Designing a nanobody against a gammaproteobacterial cytoplasmic protein

This site, on a cytoplasmic protein from Gammaproteobacteria, mixes nonpolar and aromatic side chains on strands with acidic loops. A binder must cover the oily surface without stranding nearby charges away from water.

The target sequence: MSWTLEDLQALIDSRRGWEVDSVDSGTLIINNSEDSLIAYLTVSEQQIVVESILFPEQNVHDVDALNREILQTHKLIPLTNIGVNRVDEVNYYVAYGALSSQAKDKSIIIEIATLFRNAETFIDMYNHHLAY

The starting nanobody: QVQLVESGGGLVQPGGSLRLSCAASGFLISLVEVGWYRQAPGKQRELVARFDRRRRTNYADSVKGRFTISGDNAKNTVYLQMNSLKPEDTAVYYCNAAVIVSLRNSATTDYWGQGTQVTVSS

Computed backbone of the complex, before any changes:
Amino acid sequence: MSWTLEDLQALIDSRRGWEVDSVDSGTLIINNSEDSLIAYLTVSEQQIVVESILFPEQNVHDVDALNREILQTHKLIPLTNIGVNRVDEVNYYVAYGALSSQAKDKSIIIEIATLFRNAETFIDMYNHHLAY
Amino acid sequence: QVQLVESGGGLVQPGGSLRLSCAASGFLISLVEVGWYRQAPGKQRELVARFDRRRRTNYADSVKGRFTISGDNAKNTVYLQMNSLKPEDTAVYYCNAAVIVSLRNSATTDYWGQGTQVTVSS
């Protein structure tokens, strides 16, 4: 059985410290009030993807150097990966995790909580590349 | 839930100063276009000052040198410092943000506050 967005919203909204909003039929926005972090959750027939913005590309001193380091090191941080999303004219580095759409509720909660912690870890790991 | 709450408006004499605040929740002001618009009675809403996503500032010509937009990321708040106020600055001032609502679809949505009244009169 696969999660619906409504069931995911109810699950996530039940957790202390997280506020969730639905902005369309495929996306939830999760606000972690304790850390001021935002995550975007989508679900398809195959997977649940949760993403959090780390920093925009214009804050990066040397994009090629950062990208090489990310490719070599992000896999050392469990359960969370790094990619790039473009919104309008800006590229954003994002931390993200993906689960089967049939994942158990505990796994979904662990993935989201881990994403918030790992987003901070990634920001710290790559901070020396930022010129902001 | 995305929310923008303006404060700091009021009545002030010409030449005076006010500082408007826009407290944001449900998104990070550092990651979005955010700024101030105003609407005088009988007129269309117009840009006052705005941060773009690259953090560049844009001011209306009528306020350049008198108004300053700034942000406090720790408080998730955007400010508008208004100096040398003139009667033509009288308007309702609105906070606006173009909030990212989908990374996958590259989508943004505009959110507006309720507005705060600024009145400049002798």

All structures and binding outcomes here are computed predictions, untested by experiment. Numbering runs sequentially along each chain rather than by an antibody scheme. Mutations are always in the binder, and each mutant is built on and compared with the best design so far.

Would Leu31Ala with Ser106Gly help or hurt the interaction? Neither, by prediction, so the starting design stays. In CDR1, alanine keeps leucine's contact with target Ile53 and its backbone hydrogen bond to target Tyr92. In CDR3, glycine gives up serine's hydrogen bond to the backbone of target Arg86. The binder shifts, and gains elsewhere may offset the losses.

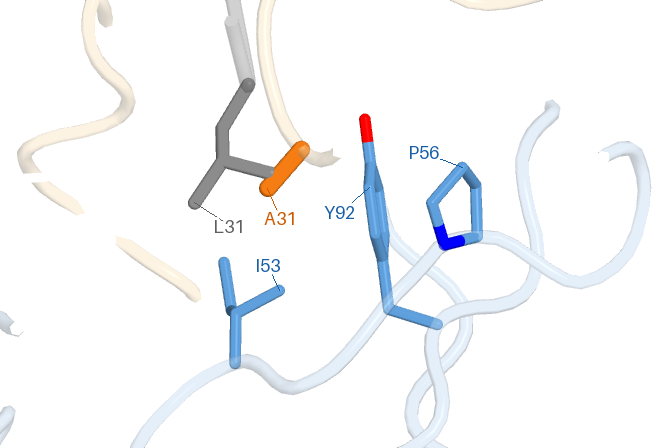
Leu31Ala, with the old side chain gray, the new one orange, and target Ile53, Pro56 and Tyr92 blue. Each close-up shows one of several predicted models, with close polar atoms joined by dashes; the discussion ignores those that don't recur across predictions.

Does the Ser106Glu, Thr108Glu mutant retain, exceed or fall short of the starting design's binding? It is predicted to fall short. Both CDR3 positions lie beside the target's Arg86 to Asp88 stretch. The mutant cannot be placed reliably, but Asp88 may repel the added negative charges.

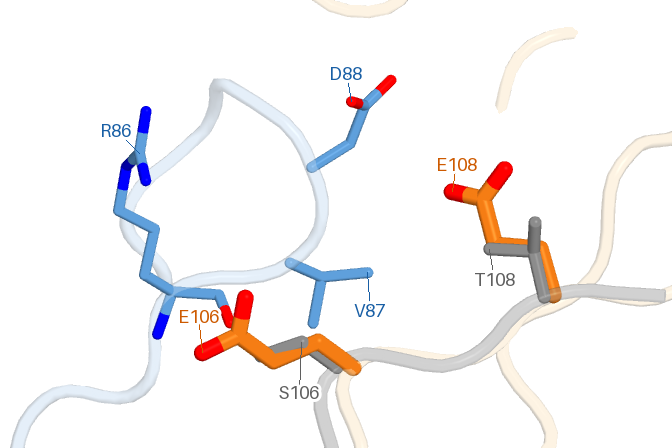
Ser106Glu and Thr108Glu with target Arg86, Val87 and Asp88.

What happens to affinity when Leu31Phe, Arg104Thr and Ser106Gly are introduced? Predicted affinity falls. The mutations enlarge the side chain against target Ile53, remove a positive charge near target Glu51 and delete serine's hydrogen-bonding hydroxyl. With no dependable model of the complex, the cause stays open.

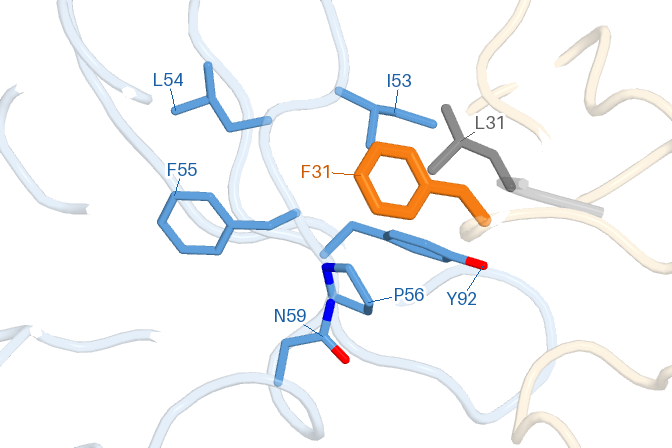
Leu31Phe with target Ile53, Pro56 and Tyr92.

How do Leu28Val, Ser102Leu and Leu103Thr affect complex formation? It is predicted to be strongly disfavoured. Binder Leu28 and Ser102 only graze the target, whereas Leu103 in CDR3 nestles among target Tyr40, Glu51, Ile53, Asn85 and Val94. No reliable structure emerges, but a small, polar threonine probably fills that pocket poorly.

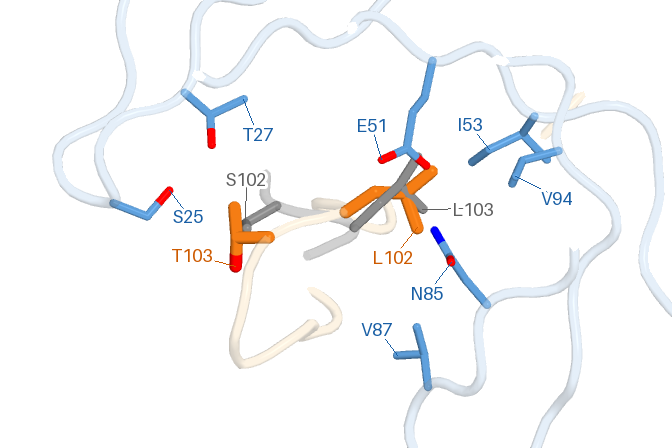
Leu103Thr and Ser102Leu with target Thr27, Ile53, Asn85 and Val94.

What happens to binding when the nanobody carries Val101Met and Ser106Trp? Predicted binding deteriorates sharply. Binder Val101 rests on target Val23 and Ile29, while Ser106 bonds to the target backbone. Both replacements are bulkier and may crowd CDR3, although the mutant's placement is uncertain.

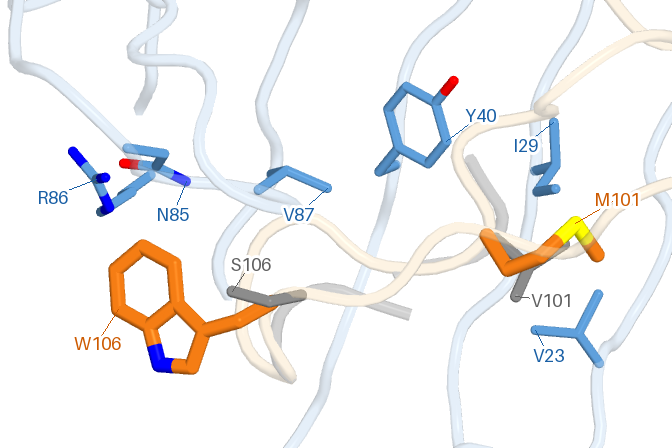
Val101Met and Ser106Trp with target Val23, Ile29 and Arg86.

Do Ser102Val and Leu103Val make a better binder? No, a far worse one is predicted, with no trustworthy bound structure. Valine keeps position 103 nonpolar but is shorter and branches nearer the backbone. The pocket may therefore need leucine's reach, though the change at 102 could also contribute.

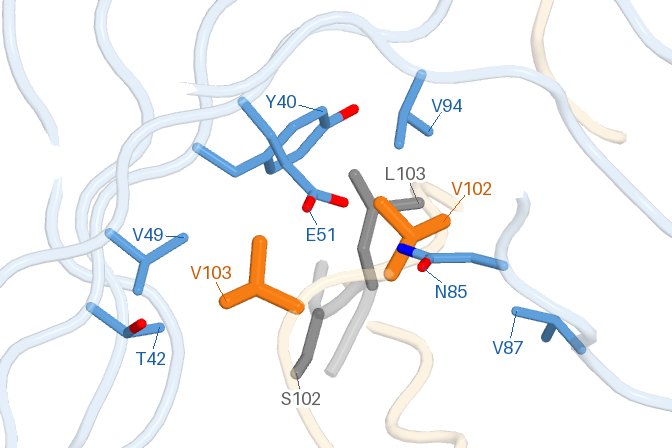
Leu103Val and Ser102Val with target Tyr40, Glu51, Asn85 and Val94.

Would Leu28Thr with Ile100Pro help or hurt? The pair is predicted to hurt greatly. Binder Ile100 lies against target Tyr40, Val87 and Tyr92, with a backbone hydrogen bond to Tyr40. Proline lacks an amide hydrogen and constrains the loop, so it plausibly disrupts this arrangement, but no reliable model shows how.

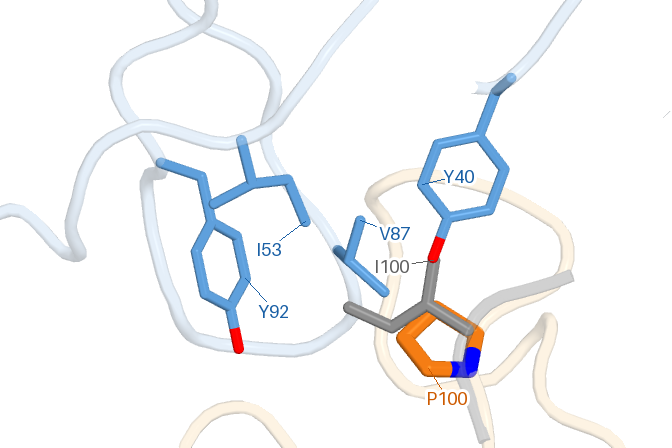
Ile100Pro laid onto the earlier design's pose, with target Tyr40, Val87 and Tyr92.

Does the Arg53Tyr, Arg54Lys, Leu103Tyr mutant match the best design so far? Its predicted binding falls far short, and its placement is unresolved. In CDR2, Arg53 normally forms a salt bridge with target Asp88, and Arg54 bonds to the backbone of target Glu89. Tyrosine cannot keep that bridge, and at 103 it may overfill the pocket.

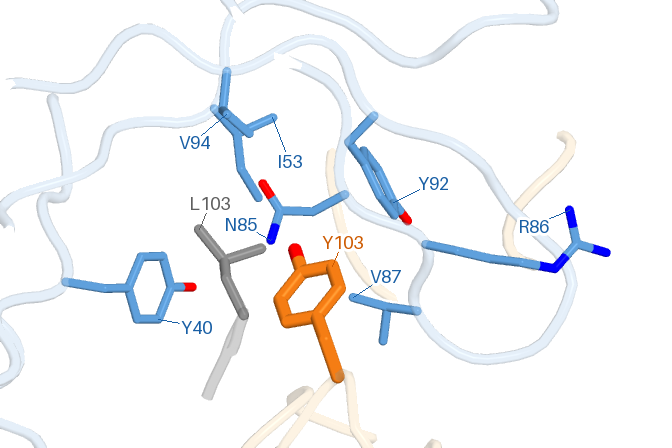
Leu103Tyr laid onto the earlier design's pose, with target Tyr40, Ile53 and Val94.

What happens to affinity with Leu31Val, Arg55Gln and Tyr111Lys? Predicted affinity holds steady, and the mutations are not kept. Val31 contacts target Ile53 and Tyr92, while binder positions 55 and 111 remain peripheral. Binder Thr108 gains a hydrogen bond to target Asp88, perhaps compensating as CDR2 loses its bonds to target Asp88 and Glu89.

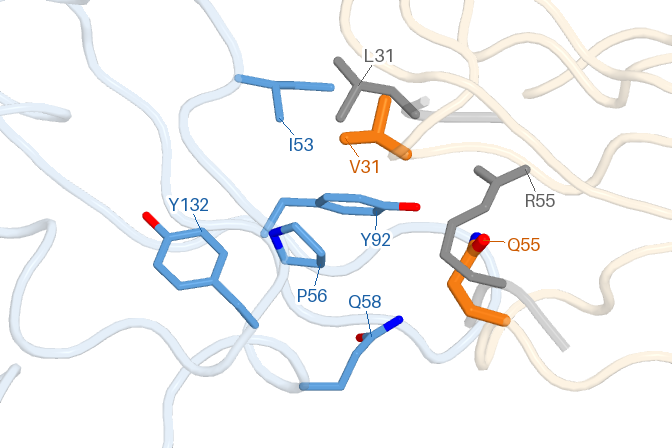
Leu31Val and Arg55Gln with target Ile53, Gln58 and Tyr92.

What do Ser106Gly and Ala107Arg do to complex formation? It is predicted to be favoured, and both are carried forward. Glycine surrenders the hydrogen bond to target Arg86, but position 107, previously without a steady partner, forms a salt bridge with target Asp24. That pairing is a plausible source of the gain, although glycine's flexibility may assist.

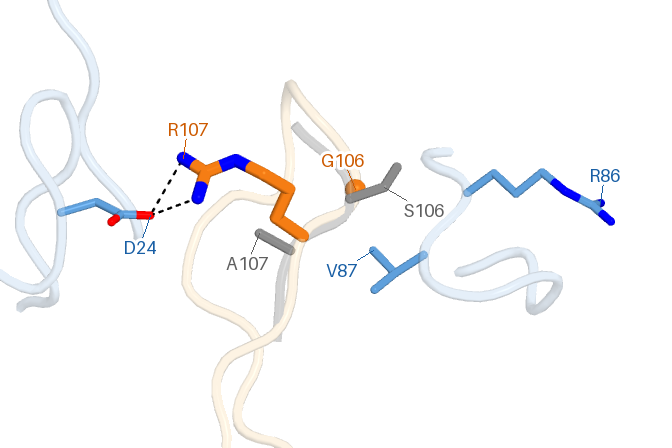
Ser106Gly and Ala107Arg with target Asp24, Arg86 and Val87.

How does binding respond to Gly26Glu, Arg53Leu and Ser102Tyr? It is expected to deteriorate severely. Binder Arg53 leans on target Val90 and makes a backbone hydrogen bond to target Gln58, while Gly26 and Ser102 only skim the surface. Lost positive charge or added bulk could be responsible, but the complex is too uncertain to tell.

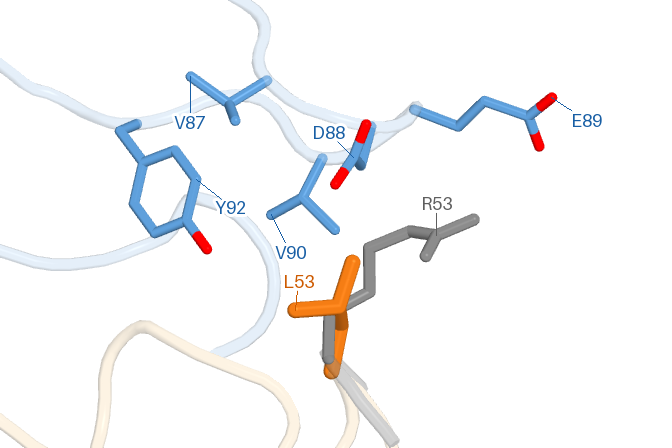
Arg53Leu laid onto the earlier design's pose, with target Asp88, Glu89 and Val90.

Do Ser30Glu and Leu31Phe make a better binder? Yes, by prediction, and both are kept. Position 30 has no steady contact before or after. Phe31 retains leucine's contacts and also rests against target Tyr92, which binder Ile100 releases. An aromatic ring plausibly suits this patch. Since Phe31 and Gly106 are now tolerated together, suspicion for their earlier setback falls on Arg104Thr, though the surrounding sequence differs.

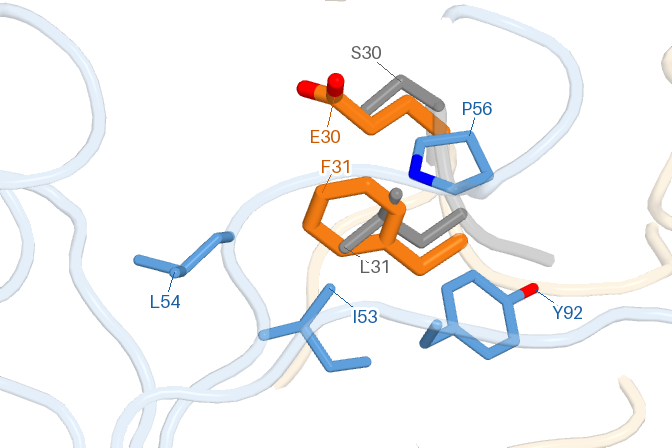
Leu31Phe and Ser30Glu with target Ile53, Pro56 and Tyr92.

Would Val32Ser, Arg54Gln and Ala98Asn help or hurt? They are predicted to help, and all join the best design so far. Ser32 has no steady contact, Gln54 loses arginine's bond to target Glu89, and Asn98 merely brushes target Asp88. Binder Ile100 regains target Tyr92, but Phe31 loses its hydrogen bond there and Arg53 loses some packing. These contacts do not readily explain the gain.

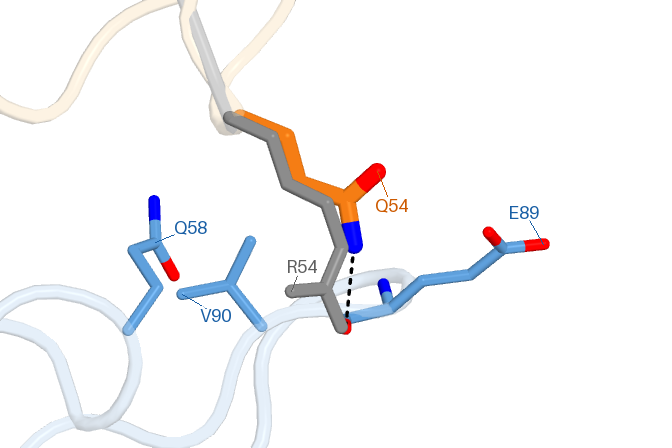
Arg54Gln with target Gln58, Glu89 and Val90.

Does the Glu33Ala, Arg104Tyr, Arg107Glu mutant retain, exceed or fall short of that design's binding? It is predicted to fall short. Binder Arg104 by now contacts target Val49 and forms a salt bridge with target Glu51. Tyrosine trades these for contact with target Thr42 and a backbone hydrogen bond to Glu51. Glu107 loses arginine's packing against target Ser25 and brings acid to an acidic loop. These costs apparently outweigh removing binder Glu33's like charge beside target Asp88.

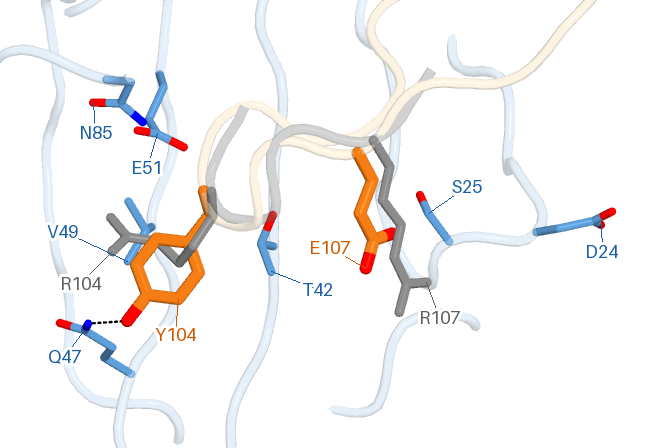
Arg104Tyr and Arg107Glu with target Asp24, Ser25, Thr42 and Glu51.

What happens to affinity when Phe27Tyr, Phe31Leu and Ile100Val are introduced? Predicted affinity falls steeply. Tyr27 gains packing against target Ile29 and Ile38 and a hydrogen bond to target Tyr40. However, the smaller Leu31 and Val100 both stop pressing against target Tyr92, and uncovering that ring probably costs more than the new contacts return.

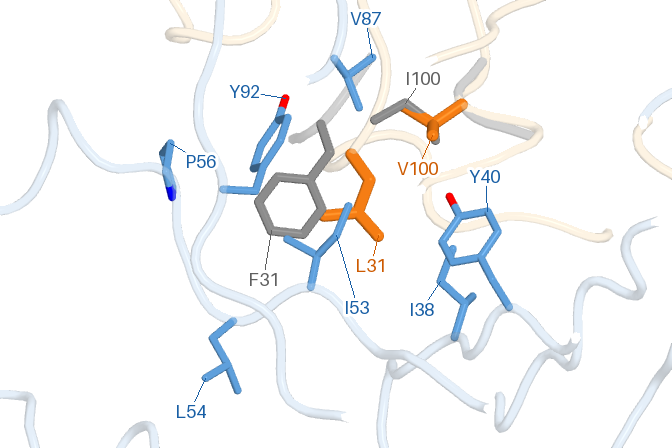
Ile100Val and Phe31Leu with target Tyr40, Ile53 and Tyr92.

How do Leu103Phe and Arg107Asp affect complex formation? It is predicted to be heavily disfavoured. Phe103 leaves target Glu51 for Val87 and Tyr92, while binder Ile100 loses both its packing and its hydrogen bond with target Tyr40, suggesting that the ring displaces it. Asp107 scarcely reaches target Ser25 and may be repelled by neighbouring Asp24.

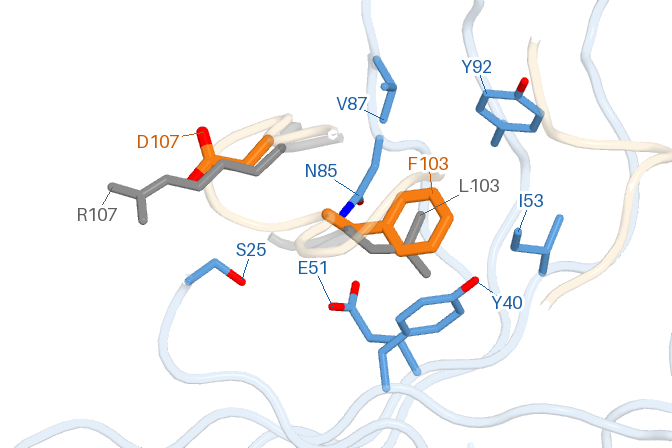
Leu103Phe and Arg107Asp with target Ser25, Tyr40, Val87 and Tyr92.

What happens to binding with Phe31Thr, Arg53Thr and Arg56Leu? Modelled binding deteriorates greatly. Thr31 keeps target Ile53 but loses Tyr92, and Thr53 forfeits the salt bridge to target Asp88 and the hydrogen bond to target Gln58. Those losses probably matter more than position 56 giving up its glancing contact with target Glu89.

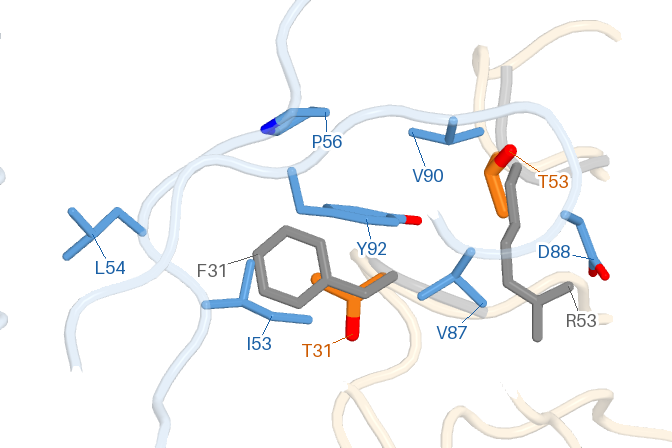
Arg53Thr and Phe31Thr with target Ile53, Asp88 and Tyr92.

Do Phe27Tyr, Phe31Val and Val101Ala make a better binder? No, a worse one is predicted. Tyr27 stays marginal, and Val31 keeps target Ile53 and Tyr92. Ala101 loses packing against target Val23 and a backbone hydrogen bond to target Ser25, while binder Arg53 and Ile100 also lose backbone bonds. Trimming position 101 may loosen CDR3, though its effect is not isolated.

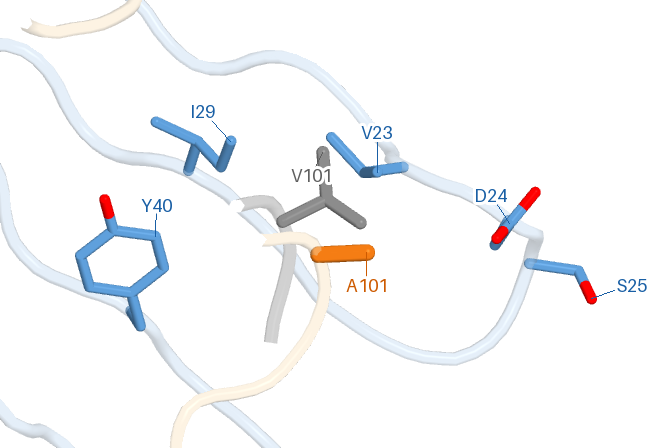
Val101Ala with target Val23, Ser25 and Tyr40.

The best design overall carries Ser30Glu, Leu31Phe, Val32Ser, Arg54Gln, Ala98Asn, Ser106Gly and Ala107Arg. It is predicted to bind far better than the starting nanobody, with moderate confidence in the modelled interface.

Its sequence: QVQLVESGGGLVQPGGSLRLSCAASGFLIEFSEVGWYRQAPGKQRELVARFDRQRRTNYADSVKGRFTISGDNAKNTVYLQMNSLKPEDTAVYYCNANVIVSLRNGRTTDYWGQGTQVTVSS

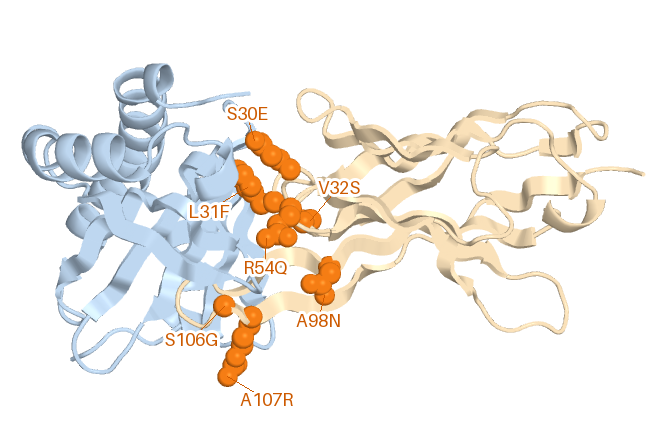
The final complex, with the target pale blue, the binder pale orange and side chains that differ from the start as orange spheres.

The predictions favour a closely fitted nonpolar core in CDR3: Ile100 against target Tyr40, Val87 and Tyr92, Val101 against target Val23, and Leu103 in the pocket lined by target Tyr40, Ile53 and Val94. Binder position 31 tolerates several nonpolar side chains, with phenylalanine covering target Ile53 and Tyr92 in the best design. Around this core, they favour arginines at 53 for target Asp88, at 104 for target Glu51, and at 107 beside target Asp24 and Ser25.

Because every mutant combines changes, individual preferences remain inferences. Within that limit, the predictions argue against resizing Leu103, shortening Ile100 or Val101, putting proline at 100, removing those arginines, or adding acidic side chains at binder positions 106 to 108.